Designing a minibinder against the thioesterase THEM4

The binder covered an exposed strand edge and the neighbouring helices and loops of acyl-coenzyme A thioesterase THEM4 from Selenomonadales. Along that strand, charged side chains alternate with hydrophobic ones.

Target sequence: MCFACGKHNPIGLKLEFHEEQDTYRTTFTAGPEHQGYDGIVHGGIVSTLLDEVMARYLYAKGHNAVTARLDVRFKKPTPIGEPLFITGKITGQRGNMVELNGTIELADGTVTAQAKATVAVLED

Starting binder, 66 residues: SDELKPDEARVRVDILKLPGTLEERAYEFYRRAGEANDRPNGMPPEEARRKAEEIARILARLWVAR

The predicted pose of the binder on its target:
Amino acid sequence: MCFACGKHNPIGLKLEFHEEQDTYRTTFTAGPEHQGYDGIVHGGIVSTLLDEVMARYLYAKGHNAVTARLDVRFKKPTPIGEPLFITGKITGQRGNMVELNGTIELADGTVTAQAKATVAVLED
Amino acid sequence: SDELKPDEARVRVDILKLPGTLEERAYEFYRRAGEANDRPNGMPPEEARRKAEEIARILARLWVAR
């Protein structure tokens, strides 16, 4: 049903990001087309949200970047149908490699997923 | 904390070290992410595998298109 609705209709996650101090943030409410098990966001979609907030932060800072390592922890089921709060933060840098953390939280502060990423900044 | 609890799942991949094109590497990561989220009392294993593969193909295409 969800991903079979269009051959060249990428499921455009229309995410709007904003920087708040030293973090990058977005919100997203998943629908049935994003679920894996009934009522639960598919692990690939969870991972995409985390990678997007982290990679887009580097793009917002003017860098071309490619994710070199991605480590996702699924701590609790991420439900569809309610707002998810996705945050990315730069935690370190060594040469052209940037380390980031990401989280997905529910409105009550429950963390459902976490990520650590190593992203390679590409030189022009 | 970095400690993985018994009811948690984890996918950790050195994406640039995987064989293949960037799309194939992204596919493998997303396929593993879908399967890692496979928990007891969920979808039957074969159905979960098919769903993970279907979604991974879509996400890999989006990955390389951005």

The binder's strand paired with the target's between Ala68 and Phe74, while its helices covered the region around target Gly44. All structures and binding effects described here were computed and would need testing at the bench. Each candidate was built on, and compared with, the reference, meaning the best design up to that point. Changes always refer to binder residues.

Phe29Leu + Tyr30His was predicted to impair binding. Leu29 still touched target Leu70 but no longer reached Ser47, and His30 kept Gly44 and hydrogen-bonded to Thr48 while also losing Ser47. Smaller side chains probably filled this space less well, though neither change was tested alone.

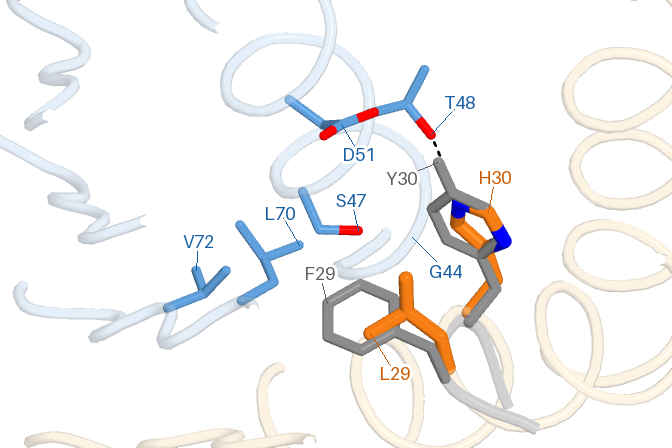
Phe29Leu + Tyr30His near target Gly44, Ser47, Thr48 and Leu70, with old side chains gray, new ones orange and target residues blue. Here and below, any dashes link polar atoms that lie close in one sampled model; the text counts only contacts that most of the models share.

Ala65Glu was neutral in the prediction. Neither side chain at this position in the second helix made steady contact with the target, so the added charge had no evident partner.

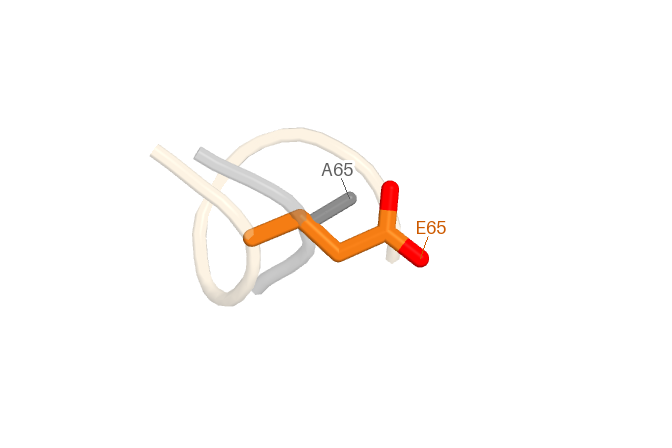
Ala65Glu, with no target residue near enough to be drawn.

With Ala9Asp + Arg10Met, predicted binding was greatly reduced, and the binder could not be placed reliably. Ala9 had paired backbones with target Phe74 and rested against it, while Arg10 had formed a salt bridge with Asp71. A carboxylate beside an aromatic ring and the loss of that bridge were both possible causes.

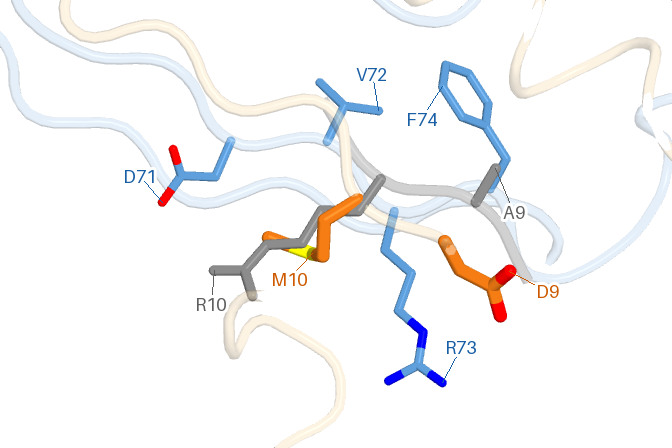
Ala9Asp + Arg10Met beside target Asp71, Val72, Arg73 and Phe74.

Arg10Leu + Leu16Asn came out behind in the prediction. Leu10 kept contact with target Arg73 but could not form the bridge to Asp71. Asn16 only grazed Ala68, whereas Leu16 had hydrogen-bonded to its backbone and covered both it and Val66. Salt bridges from binder Asp2 and Asp14 also disappeared, so the cost may have been spread widely.

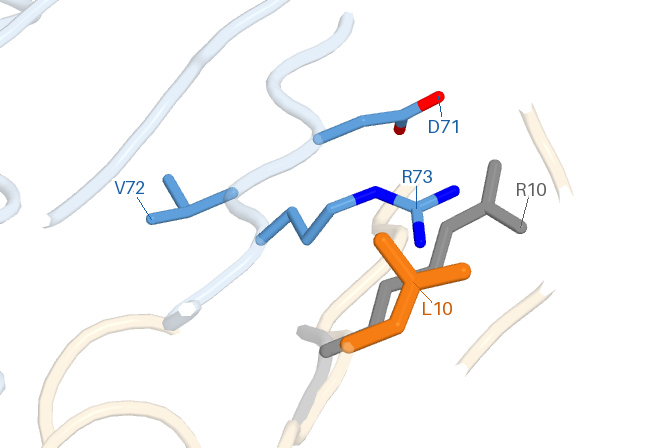
Arg10Leu beside target Asp71, Val72 and Arg73.

Val11Gln was predicted to be strongly deleterious, leaving no dependable binding mode. Val11 had paired backbones with target Val72. Its branched, nonpolar side chain favors strand geometry and presumably suited these hydrophobic surroundings better than a flexible amide.

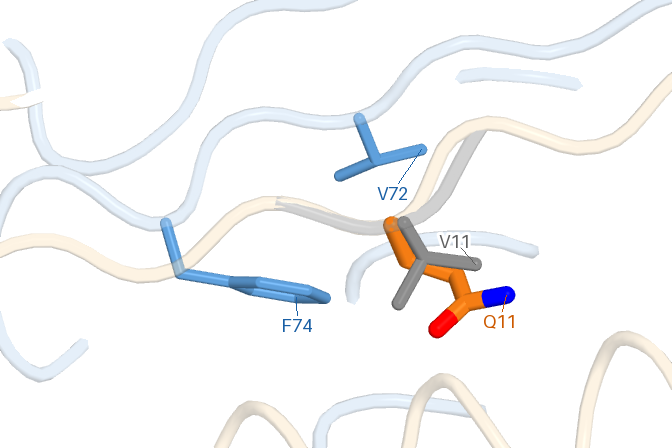
Val11Gln with target Val72 and Phe74.

Arg10Glu + Asp14Trp was predicted to improve binding and became the reference. Glu10 exchanged the salt bridge with target Asp71 for one with Arg73, placing an opposite charge beside that arginine. Trp14 gave up the bridge to Arg69 but lay against both Arg69 and Ala68, as a broad indole ring readily can. Binder Leu4 also gained contact with Arg73, and Asn41 with Tyr37. Either change, or both, could have supplied the benefit.

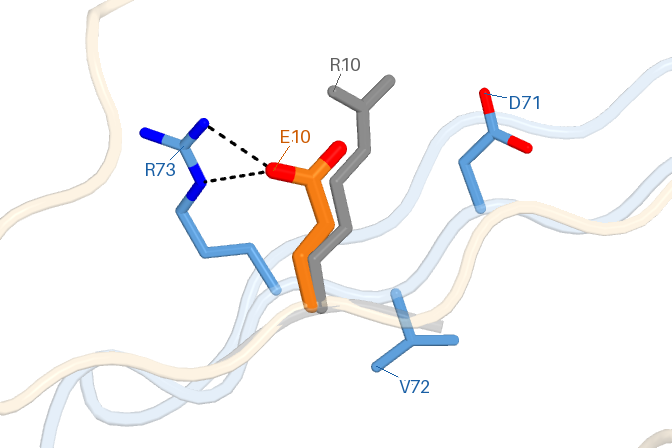
Arg10Glu beside target Asp71, Val72 and Arg73.

Phe29Leu + Arg66Pro was expected to be a much weaker binder. Leu29 lost the phenylalanine's contacts with target Ser47 and Leu70. Pro66 made no lasting contact, whereas Arg66 had bridged to the acidic Asp51 and Glu52 and hydrogen-bonded to Thr67. Hydrophobic and polar anchors thus vanished together.

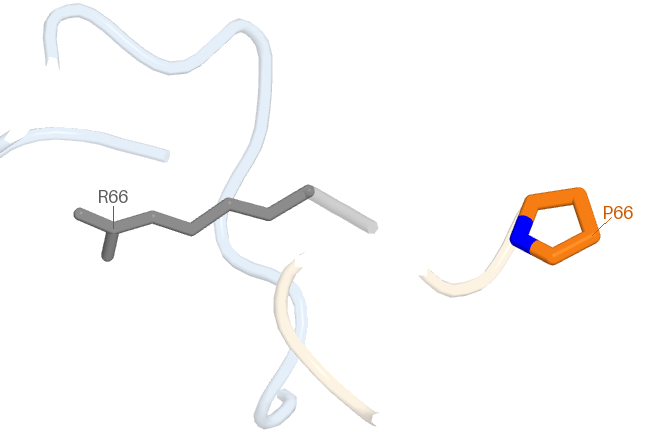
Arg66Pro, with the old binder laid onto the new pose and no target residue near enough to be drawn.

Val13Ala sharply reduced predicted binding, and the binder's position became uncertain. Val13 had paired backbones with target Leu70. Alanine can make the same hydrogen bonds, so valine's bulk or strand preference was probably what held the pairing in place.

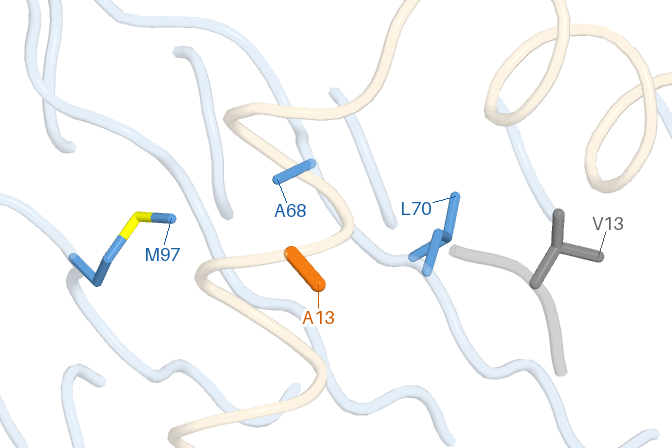
Val13Ala laid onto the earlier design's pose, with target Ala68, Leu70 and Met97.

Gly34Asp left predicted binding essentially unchanged and was not kept. Gly34, in the first helix, had only brushed target His42, Gly43 and Gly44. Asp34 met His42 and hydrogen-bonded to the Gly43 backbone, but the cost of confining a charge there may have cancelled the gain.

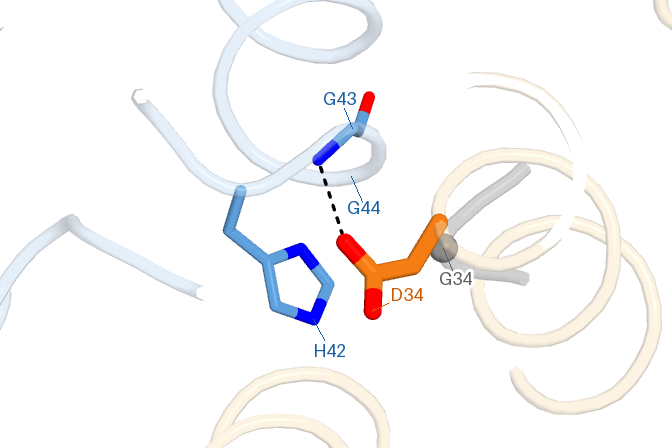
Gly34Asp next to target His42, Gly43 and Gly44.

For Leu4Gly, predicted binding was reduced. Leucine's contact with target Arg73 disappeared, along with binder Asp2's hydrogen bond to that residue and Glu8's salt bridge to Lys75. The leucine seemed to help settle the whole N-terminal loop on the target.

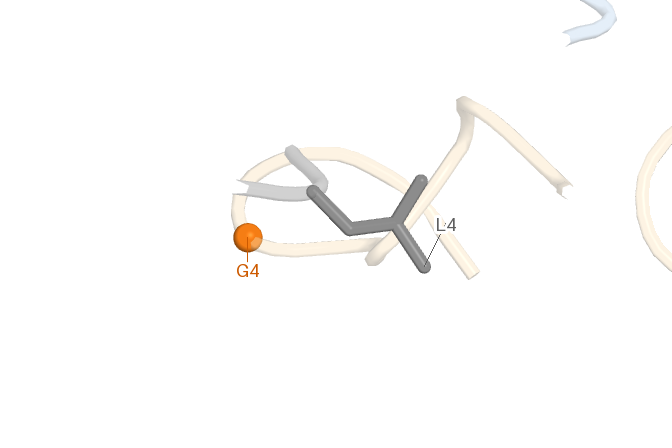
Leu4Gly, with the old binder laid onto the new pose and no target residue near enough to be drawn.

Asp2Glu + Leu4Ala fell far behind in the prediction and yielded no trustworthy complex. Both original residues had engaged target Arg73. Shortening Leu4 may have loosened the loop again, but glycine there had cost less, so Glu2 or the combination may also have mattered.

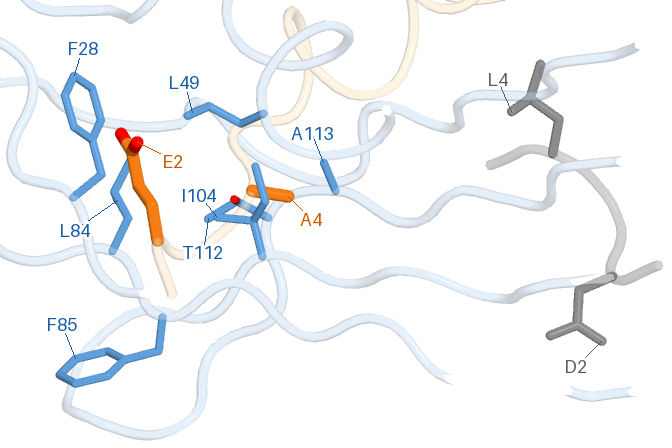
Asp2Glu + Leu4Ala laid onto the earlier design's pose, with target residues including Phe28, Leu49, Leu84 and Phe85.

Ile55Arg was predicted to be beneficial and was carried forward as the reference. Ile55, in the second helix, had touched target His42. Arg55 kept that contact, added Ile45, and hydrogen-bonded to the backbones of Glu33 and Gln35, while binder Lys51 gained a bond to the Gly36 backbone. Arginine apparently suited both parts of the site, with a nonpolar stem for packing and a guanidinium tip for backbone carbonyls.

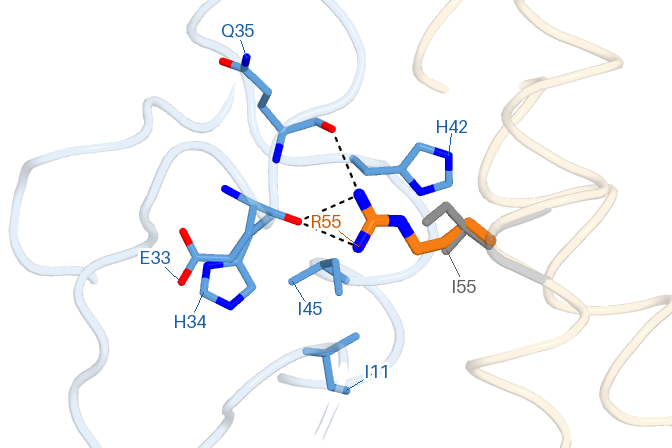
Ile55Arg among target Glu33, His34, Gln35, His42 and Ile45.

Asp2Ser + Tyr30Phe was expected to be a weaker binder. Ser2 preserved the backbone hydrogen bond to target Arg73. Phe30 stayed against Gly44 but lacked the hydroxyl for the bond that Tyr30 made to Thr48 in this reference. That loss was the most visible explanation, though removing Asp2's charge may have contributed.

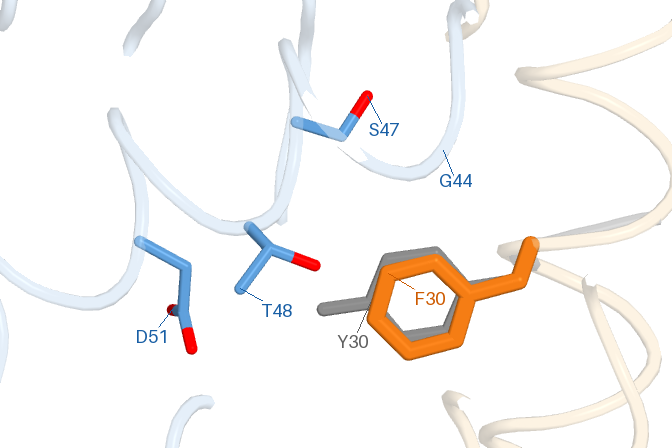
Tyr30Phe near target Gly44, Ser47, Thr48 and Asp51.

Leu4Lys + Asp7Tyr was predicted to impair binding severely. Tyr7 spread across target Phe74, Lys75, Lys76 and Pro77, far more surface than Asp7 had reached. Lys4, however, lost the contact with Arg73, perhaps through charge repulsion. As with glycine at position 4, the links from binder Asp2 to Arg73 and Glu8 to Lys75 went too.

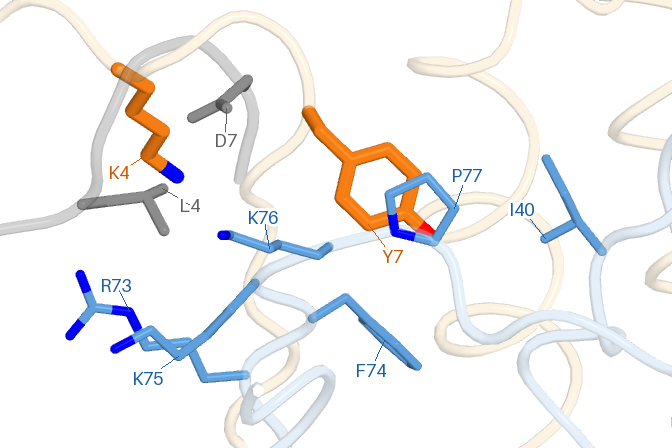
Leu4Lys + Asp7Tyr with target Ile40 and the stretch from Arg73 to Pro77.

Ala9Ile came out far behind in the prediction. The backbone pairing with target Phe74 survived, but binder Tyr30 lost its bond to Thr48, and Phe29 newly touched Val72. The extra bulk may have shifted the first helix, although the contacts did not fully explain so large a penalty.

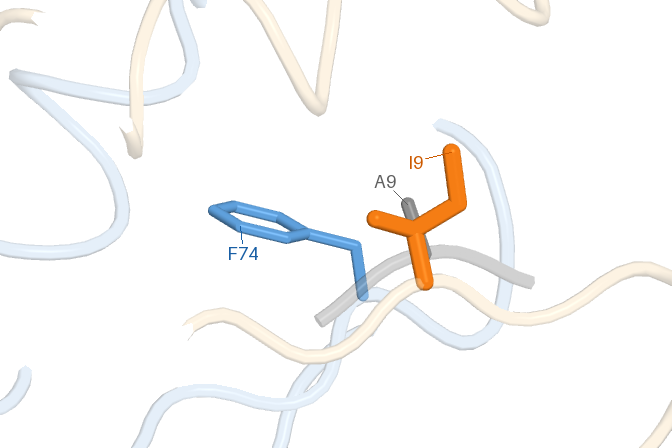
Ala9Ile beside target Phe74.

Predicted binding also dropped steeply with Val11Ala. The backbone still paired with target Val72, yet binder Glu10 no longer lay against Arg73, nor Leu16 against Val66. Together with the glutamine result, this suggested that position 11 needed valine's branched, hydrophobic shape to support the strand.

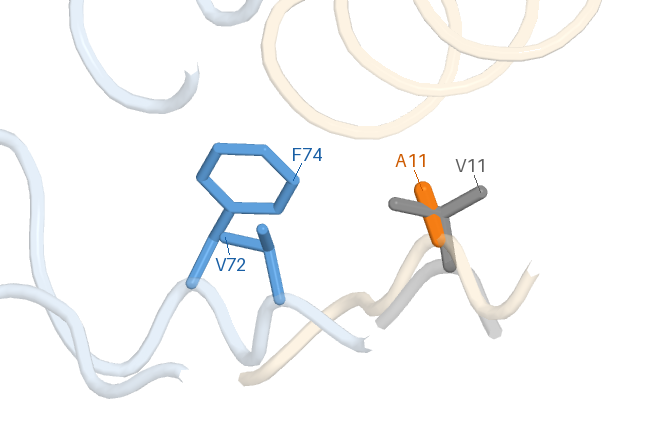
Val11Ala with target Val72 and Phe74.

Asp2Trp was predicted to be highly deleterious. Trp2 covered target Asp71 to Arg73 and Gln114 to Lys116, but the backbone hydrogen bond to Arg73 was gone, and binder Glu10 lost both its packing and its salt bridge with that arginine. The large ring apparently disrupted polar interactions worth more than the surface it added.

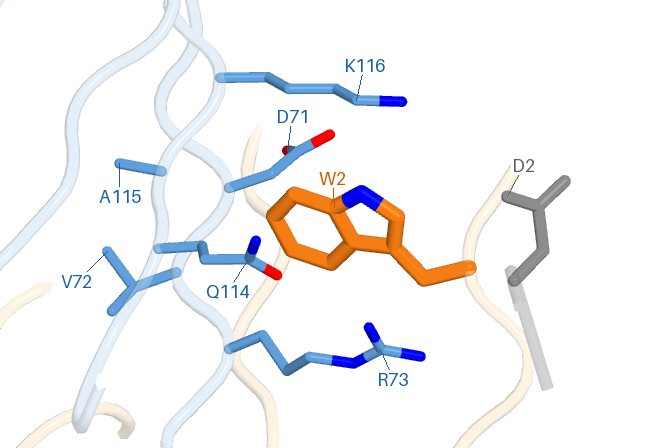
Asp2Trp against target Asp71, Val72, Arg73, Gln114, Ala115 and Lys116.

The best design overall carried Arg10Glu + Asp14Trp + Ile55Arg. It came out far ahead of the starting binder in the prediction, with a confidently modelled interface.

Final binder: SDELKPDEAEVRVWILKLPGTLEERAYEFYRRAGEANDRPNGMPPEEARRKAEERARILARLWVAR

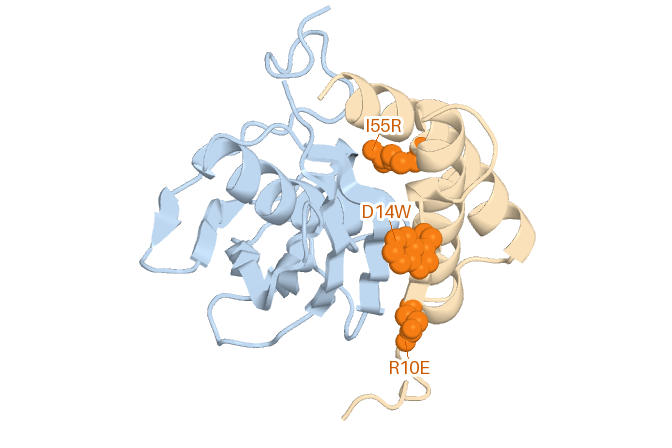
The final complex, with the target pale blue, the binder pale orange and the side chains that differ from the start as orange spheres.

For this target, the predictions favored a binder strand paired with the edge from Ala68 to Phe74, with a small alanine at position 9 and valines at 11 and 13. Glu10 opposite target Arg73 and Trp14 over Arg69 were favored as a pair. Binder Asp2 and the nonpolar Leu4 completed the arrangement around Arg73, and Leu16 covered target Val66 and Ala68 at the other end.

Beyond the strand, the clearest preference was for a long hydrogen-bond donor, Arg55, reaching the backbones of target Glu33 and Gln35. On the weaker evidence of paired changes, the predictions also favored an aromatic Phe29 against target Ser47 and Leu70, the Tyr30 hydroxyl at Thr48, and a positive Arg66 beside Asp51 and Glu52. Binder positions 34 and 65 tolerated an acidic residue without benefit. The changes to avoid were shrinking the strand valines or making position 11 polar, enlarging Ala9, removing Leu4, and adding aromatic bulk to the N-terminal loop at the expense of its contacts with target Arg73 and Lys75.